Biochemist: The target is Cytochrome b5 domain-containing protein 1, with this sequence: MDSKLPPTKTYFLRDEVVIHNNETSAWVIIHGVVIDITPLFTAGRKKATLKKTLQWLLAFAGQDLSLFFHNNELTPIERTNRNGERVPVFVPCLERNPATQCCWYRDPALVIGRITFHPCPVKIINTLTFHETEMIVCYEDTIGDVREKYLRYNDNAKQYEWRKDLSEGSEVGMLRMDKTLTENGYQVNLRSSVPVIWIFYILPPDTTNEADSLSGKYNPANGRSSSESEALRLTTLQ

The starting minibinder is: MRKISEEEYQELLEEAEEEVKEAKKKIKDKLDFHAAMVDIVEKYAAKYDDYDDDDLKYSLLAQLWKKFN

Predicted starting complex, target first:
């Protein structure tokens, strides 16, 4: 199993997991590992009555189940029942993934990622539109990952330069897109001000035949632009 | 196997709930409380030979856990 790990590691905020709390999408957390248990419920969803142990498990969808497992392990804590038998304290641990016959809590096929080391608030300021967006991202996210998450606010975000600061020259202020906030020099702890990312629209290179495209119009104070770029601005307003 | 009536189920649920409520007052640790609740439910479910099928036990567990968590 370990030799075929997914090539892309994925990190989640706990709030992202909480909403996966029903039979059509059910996730749980065990010692930081995010497990998609939805397949356990879909096999009997249509016309069959859902097994009672699975109804019990479903009540925990979206929750952190680490309490029921030995510290930092995927080994259920056990108790001695009235018959003297050793059984899991969390009874649904007896259920198996019907596709693999593995115990769901240690089935690699169900693992979808990990909980972030800690959530990181960021503020993204569009210097073209003056729109400010506040997001919470994962500590492990690169600036490229943050940009991908930002696309829902501005689907043209790849046409912008992502900068750490306004006071630097254009090249020295650019963020390393393959690095995290911390690796780009931000402080992301609770006592720090929220990291600010400044994004600057990039005019396409083939505008060299248009005398008034970039040099005369794009650099007004606070990112206001002239009228010739309004069509592009309307498609990028977020 | 004896089949439980709806009326018998509700009485059983109410009796188990009272014992679970008392356990909640005494037990602060969440894991210990969960273990106590499972033990209580197994005791009550054993009265109706449904235990081998587990349906009665897990039905009671699902309702009681939702109520106390």
């Amino acid at each position: 199993m370990d030799s075929k790990l997914p090539p892309t590691k994925t990190y989640f905020l706990r709030d992202e997991v909480v909403i996966h709390n029903n039979e059509t999408s059910a996730w749980v957390i065990i010692h930081g590992v995010v497990i998609d248990i939805t397949p356990l419920f879909t096999a009997g969803r249509k016309k069959a009555t859902l097994k009672k142990t699975l109804q019990w498990l479903l009540a925990f969808a979206g929750q952190d189940l680490s309490l029921f497992f030995h510290n930092n392990e995927l080994t259920p804590i056990e108790r001695t029942n009235r018959n003297g038998e050793r059984v899991p304290v969390f009874v649904p641990c007896l259920e198996r993934n019907p596709a693999t016959q593995c115990c769901w809590y240690r089935d690699p096929a169900l693992v979808i990622g990990r909980i972030t080391f800690h959530p990181c608030p960021v503020k993204i300021i569009n210097t073209l539109t003056f729109h400010e967006t506040e997001m919470i991202v994962c500590y492990e996210d690169t600036i490229g990952d943050v940009r991908e998450k930002y696309l829902r606010y501005n689907d043209n975000a790849k046409q912008y330069e992502w900068r750490k600061d306004l006071s630097e020259g254009s090249e020295v202020g650019m963020l390393r897109m393959d690095k995290t906030l911390t690796e780009n020099g931000y402080q992301v702890n609770l006592r720090s001000s929220v990291p600010v990312i400044w994004i600057f629209y990039i005019l396409p290179p083939d505008t060299t035949n248009e005398a008034d495209s970039l040099s005369g119009k794009y650099n007004p104070a606070n990112g206001r632009s002239s009228s010739e770029s309004e069509a592009l601005r309307l498609t990028t307003l977020q | 196997m004896r089949k439980i009536s709806e009326e018998e189920y509700q009485e059983l649920l109410e009796e188990a709930e009272e014992e679970v409520k008392e356990a909640k007052k005494k037990i602060k640790d969440k894991l210990d409380f969960h273990a106590a609740m499972v033990d209580i439910v197994e005791k009550y479910a054993a009265k109706y030979d449904d235990y081998d099928d587990d349906d009665l036990k897990y039905s009671l567990l699902a309702q009681l856990w939702k109520k106390f968590n």

Structural biologist: Every structure and effect on binding here is a computed prediction, presumably a reasonable guess, but not a measurement.

Biochemist: The first trial puts V38→N into the binder's second helix. What happens?

Structural biologist: The starting design has no reliable placement on the target, so the valine has no contacts to describe. With the mutation, predicted binding is stronger, and this becomes the current lead. The asparagine rests against target R79 and hydrogen-bonds to the backbone of target V89. A valine side chain cannot make that bond, which may help fix the binder's position.

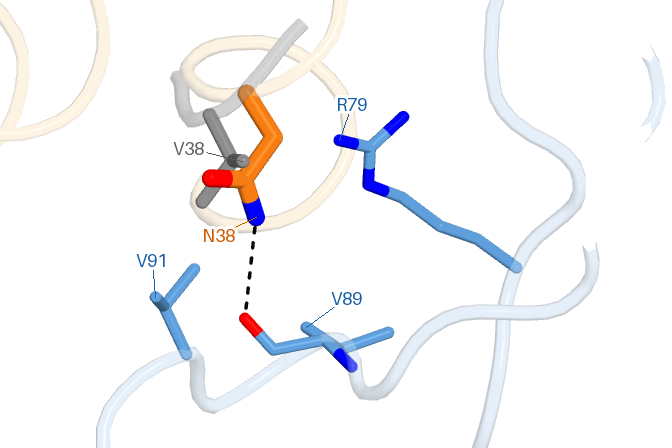
V38→N near target R79, V89 and V91, with the old side chain gray, the new one orange and target residues blue. Each close-up shows one of several predicted models, with close polar atoms joined by dashes; some don't hold up in repeat predictions, and the text doesn't count them.

Biochemist: What about K30→E, in the same helix?

Structural biologist: The lysine lies against target L67. The variant is predicted to bind worse, and its placement becomes uncertain. Lysine's long hydrocarbon stem probably suits leucine better than the shorter glutamate does, though the charge reversal could also matter.

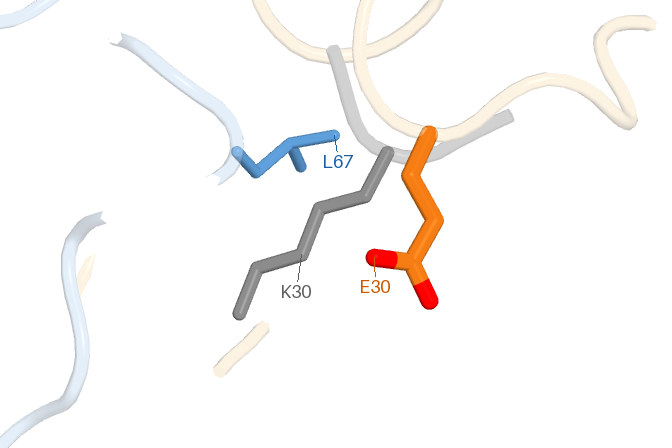
K30→E beside target L67.

Biochemist: And E42→N?

Structural biologist: The glutamate forms a salt bridge with target R79 and touches target R82. Predicted binding is much weaker, so E42 stays. No convincing complex emerges, plausibly because a shorter, neutral amide cannot replace a negative charge beside these arginines.

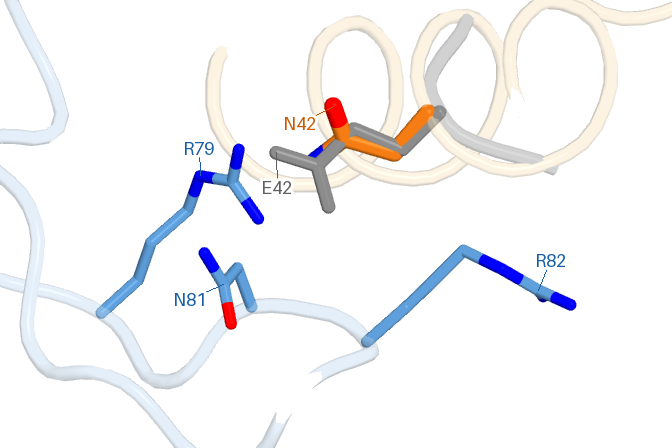
E42→N with target R79, N81 and R82.

Biochemist: How does L31→K + Y58→G + L60→V fare?

Structural biologist: Binder L31 sits among target L67, F68, I77 and V89. In the binder's third helix, Y58 meets target T53 and V91, while L60 has no consistent partner. The combination is inferior by the score and has no dependable binding position. Charge in a greasy patch could be responsible, as could replacing a ring with helix-weakening glycine, but the trial cannot separate the mutations.

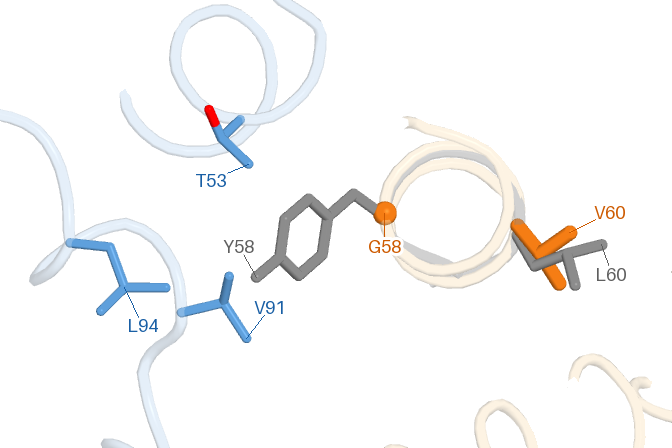
Y58→G + L60→V with target T53, V91 and L94.

Biochemist: What does A62→I do in the third helix?

Structural biologist: The alanine only grazes target W56. This design is predicted to bind better and becomes the current lead, carrying N38 and I62. The isoleucine presses against target Q55 and W56, and binder K43 now reaches target R82. The larger hydrophobic side chain probably fills space that alanine leaves open.

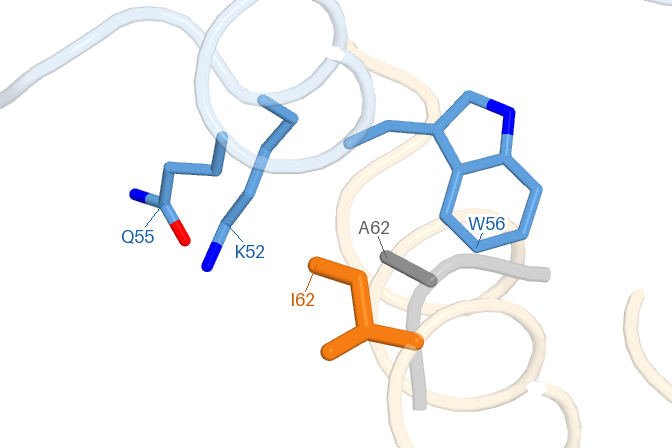
A62→I with target K52, Q55 and W56.

Biochemist: What comes of L31→W?

Structural biologist: The leucine still nestles among target L67, F68, I77 and V89. With tryptophan, predicted binding is far weaker, and the binder cannot be placed reliably. Both residues are hydrophobic, so the likely difficulty is fitting a broad, rigid ring where leucine sits.

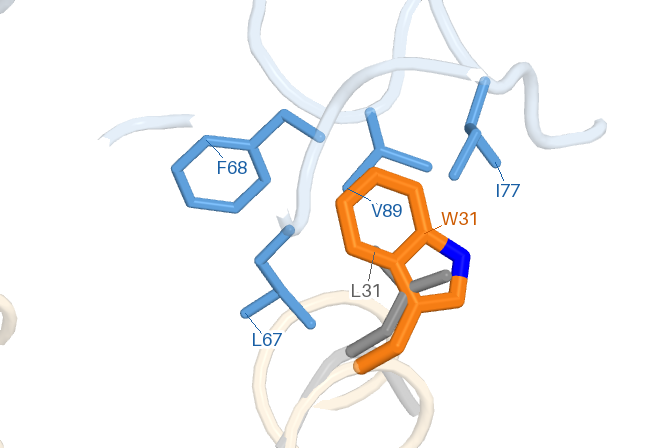
L31→W with target L67, F68, I77 and V89.

Biochemist: And H34→F + Y44→L + I62→A?

Structural biologist: In the binder's second helix, H34 touches target W56, F68 and V89, and Y44 has no lasting target contact. Binder I62 meets target Q55 and W56. The variant is inferior by the score, so none of these is kept.

The phenylalanine retains histidine's partners and L44 stays uninvolved, but A62 reaches only target W56. Binder Y58 gains target W56, while binder L31 loses target F68 and binder K43 loses target R82. Undoing the earlier gain at position 62 is a plausible cause, though the individual effects are unknown.

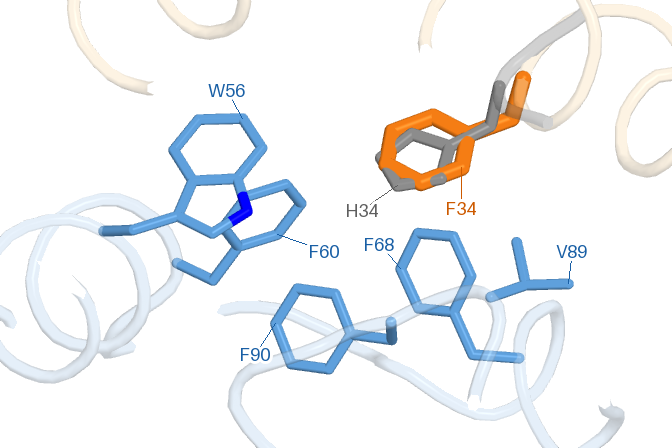
H34→F with target W56, F60, F68, V89 and F90.

Biochemist: How about L61→F?

Structural biologist: This third-helix leucine leans on target W56. The variant is predicted to bind much worse and finds no clear position on the target. Aromatic rings can pair well, but there may be no room for one at this angle.

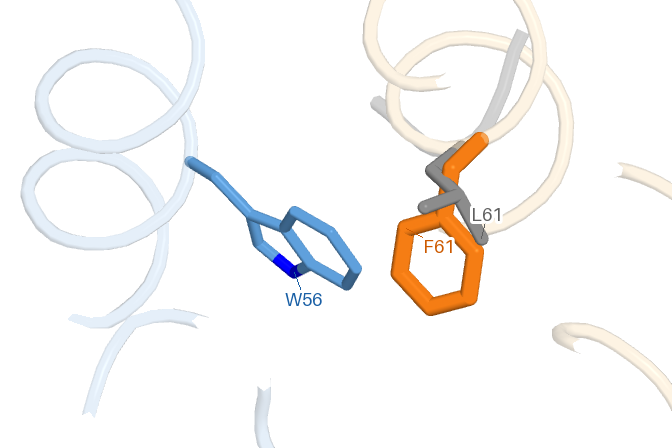
L61→F beside target W56.

Biochemist: What happens with L31→E + A35→D + D55→Q?

Structural biologist: Binder L31 occupies its hydrophobic patch, A35, a helical turn along, brushes target R79 and V89, and D55, in the third helix, touches target K52. Predicted binding is far weaker, with no trustworthy arrangement of the chains. Burying carboxylates near hydrophobic residues is probably costly, and removing a negative charge beside the target lysine may add to that.

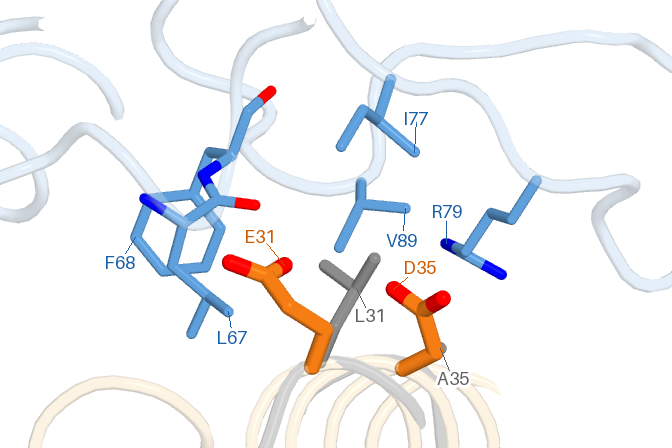
L31→E + A35→D with target L67, F68, I77, R79 and V89.

Biochemist: And with L31→K + N38→V + D39→E?

Structural biologist: Besides that same leucine, this changes two partners of target R79: binder N38 rests against it, and binder D39 forms a salt bridge with it. The result is inferior by the score, and the binding geometry is uncertain. Charging position 31 and reversing the first trial's gain are both plausible causes. The effect of lengthening the acid at 39 cannot be separated from them.

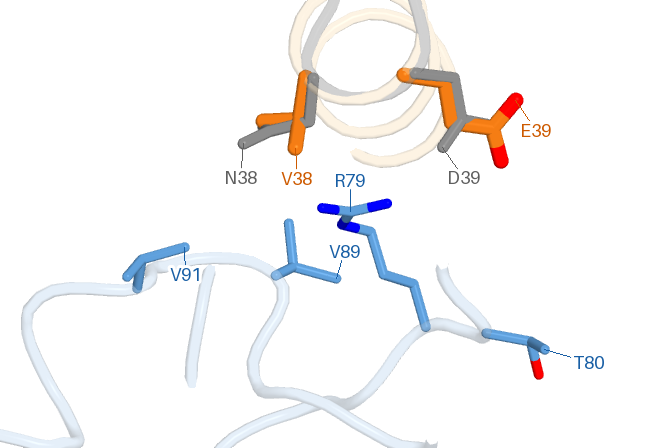
N38→V + D39→E with target R79, T80, V89 and V91.

Biochemist: What does I62→E give?

Structural biologist: The isoleucine lies across target Q55 and W56. With glutamate, the design is predicted to bind far worse and has no settled placement. That fits a position where nonpolar bulk covers the tryptophan and a charge would be poorly hydrated.

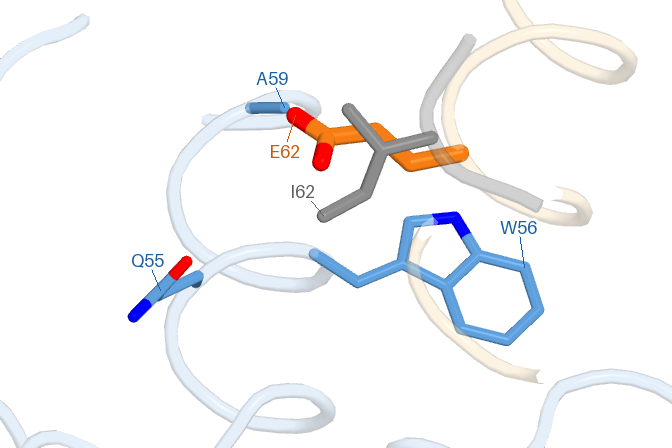
I62→E with target Q55, W56 and A59.

Biochemist: How does A35→D + D39→Y + Y58→L compare with the current lead?

Structural biologist: Binder A35 skims target R79 and V89, binder D39 pairs with that arginine, and binder Y58 contacts target K52, T53 and V91. The variant is greatly inferior by the score, without a credible complex to inspect. It removes a salt bridge and the ring at 58 while putting charge near a target valine, and any of these might contribute.

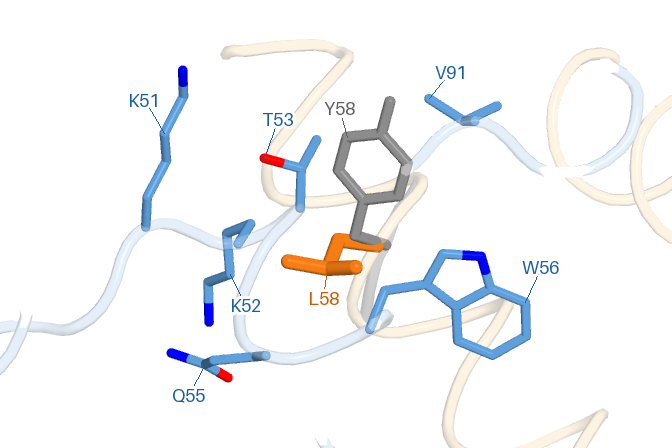
Y58→L with target K51, K52, T53, Q55, W56 and V91.

Biochemist: What about Y58→N alone?

Structural biologist: The tyrosine spans target K52, T53 and V91. Predicted binding is much weaker, and the binder loses its defined position. This isolates position 58 and suggests that a small amide cannot supply the ring's broad contact surface.

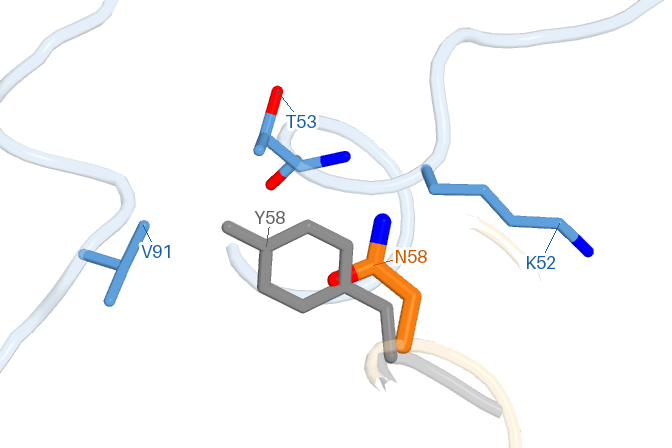
Y58→N with target K52, T53 and V91.

Biochemist: And I62→V?

Structural biologist: Isoleucine reaches both Q55 and W56 on the target. The valine version is predicted to bind worse, so I62 stays. Valine keeps target W56 but loses Q55, while binder Y58 picks up target W56. Like alanine, valine seems too short to cover the whole spot.

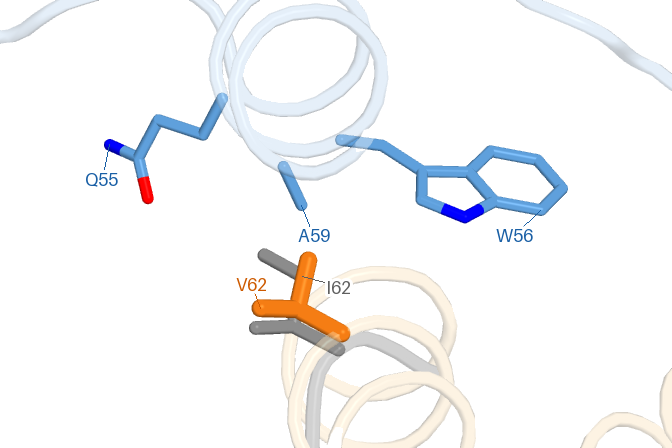
I62→V with target Q55, W56 and A59.

Biochemist: What is the effect of A35→K?

Structural biologist: The alanine makes only glancing contact with target R79 and V89. Lysine is far inferior by the score and leaves the complex ill defined. A long, positive side chain may crowd the site and repel the arginine.

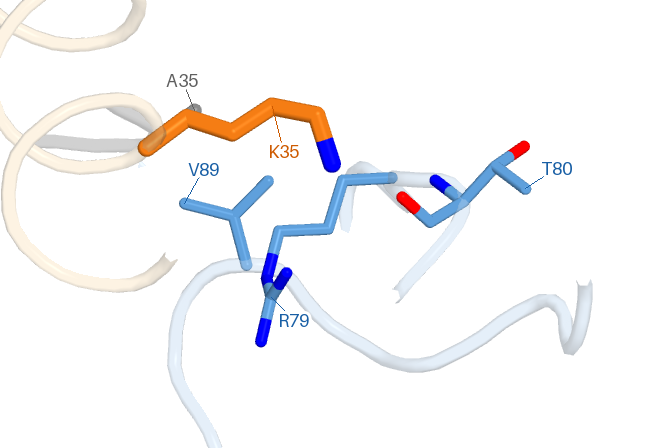
A35→K with target R79, T80 and V89.

Biochemist: How about H34→F + A35→I + S59→E?

Structural biologist: Binder H34 contacts target W56, F68 and V89. Binder A35 brushes target R79 and V89, and binder S59, in the third helix, just reaches target K52. Predicted binding is much stronger, and all three mutations enter the current lead.

F34 keeps histidine's partners and adds target F60, I35 sits firmly against target R79 and V89, and E59 has no persistent contact. Binder Y58 trades target V91 for W56, binder L31 loses target V89, and binder K43 loses target R82. Fuller hydrophobic packing at 34 and 35 is a reasonable explanation, but no single mutation can take the credit. H34→F also appears in an earlier losing combination, so its company matters.

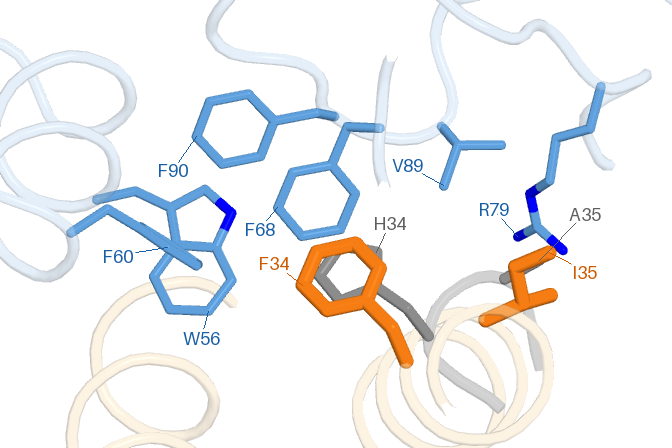
H34→F + A35→I with target W56, F60, F68, R79, V89 and F90.

Biochemist: What does F34→I do?

Structural biologist: The phenylalanine sits among target W56, F60, F68 and V89. The variant is predicted to bind much worse, so F34 stays. Isoleucine touches only target L67 and F68, while binder E42 gains target N81. A shorter, branched side chain apparently cannot span the aromatic cluster as a flat ring does.

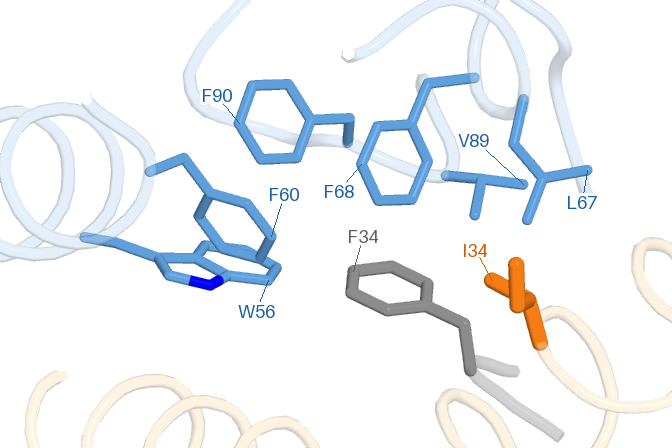
F34→I with target W56, F60, L67, F68, V89 and F90.

Biochemist: And L31→E + F34→Y + A46→Q?

Structural biologist: Binder L31 touches target L67, F68 and I77, binder F34 occupies the aromatic cluster, and binder A46, in the second helix, grazes target R82. Predicted binding is far weaker, and the current lead stands.

E31 keeps only target L67, Y34 shifts to target L67 and F90, and Q46 rests on target R82. Binder I35 exchanges target R79 and V89 for F90, binder N38 gains target V89, and binder E59 gains target K52. The interface seems to rearrange, perhaps to avoid burying the new carboxylate and hydroxyl, though their separate costs are unknown.

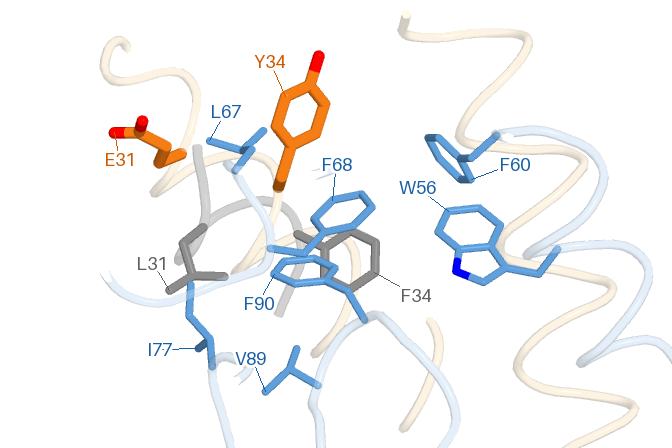
F34→Y + L31→E with target W56, F60, L67, F68, I77, V89 and F90.

Biochemist: Which design is best overall?

Structural biologist: The one carrying H34→F + A35→I + V38→N + S59→E + A62→I, which is predicted to bind far better than the start and has a confidently modelled interface. Its sequence is: MRKISEEEYQELLEEAEEEVKEAKKKIKDKLDFFIAMNDIVEKYAAKYDDYDDDDLKYELLIQLWKKFN

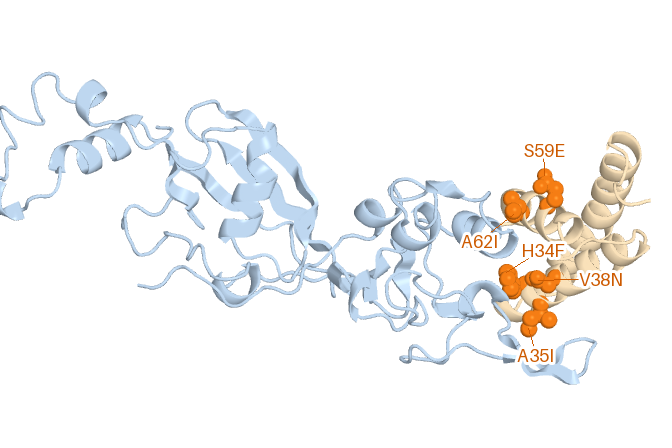
The whole final complex, with the target pale blue, the binder pale orange and side chains that differ from the start as orange spheres.

Biochemist: So what does this target want from a binder?

Structural biologist: The predictions favor a closely fitted hydrophobic center. On the binder's second helix, that means phenylalanine at 34 against target W56, F60, F68 and V89, leucine at 31 against target L67, F68 and I77, and probably isoleucine at 35. From the third helix, binder Y58, L61, I62 and W65 surround target W56, with a broad ring favored at 58 and aliphatic side chains at 61 and 62. W65 is never varied.

Around that center, they favor acidic binder residues at 39 and 42 facing target R79 and R82, and lysine at 30 along target L67. Asparagine is preferred to valine at binder position 38, although it is not among the final design's steady contacts.

The changes to avoid in the binder, by these predictions, are charge at 62, lysine at 35, and probably an acid at 35 or either charge at 31. Shrinking 34, 58 or 62 and replacing the acid at 42 with asparagine are also disfavored. So are tryptophan at 31 and phenylalanine at 61, which suggests that added hydrophobic bulk helps only where its shape fits.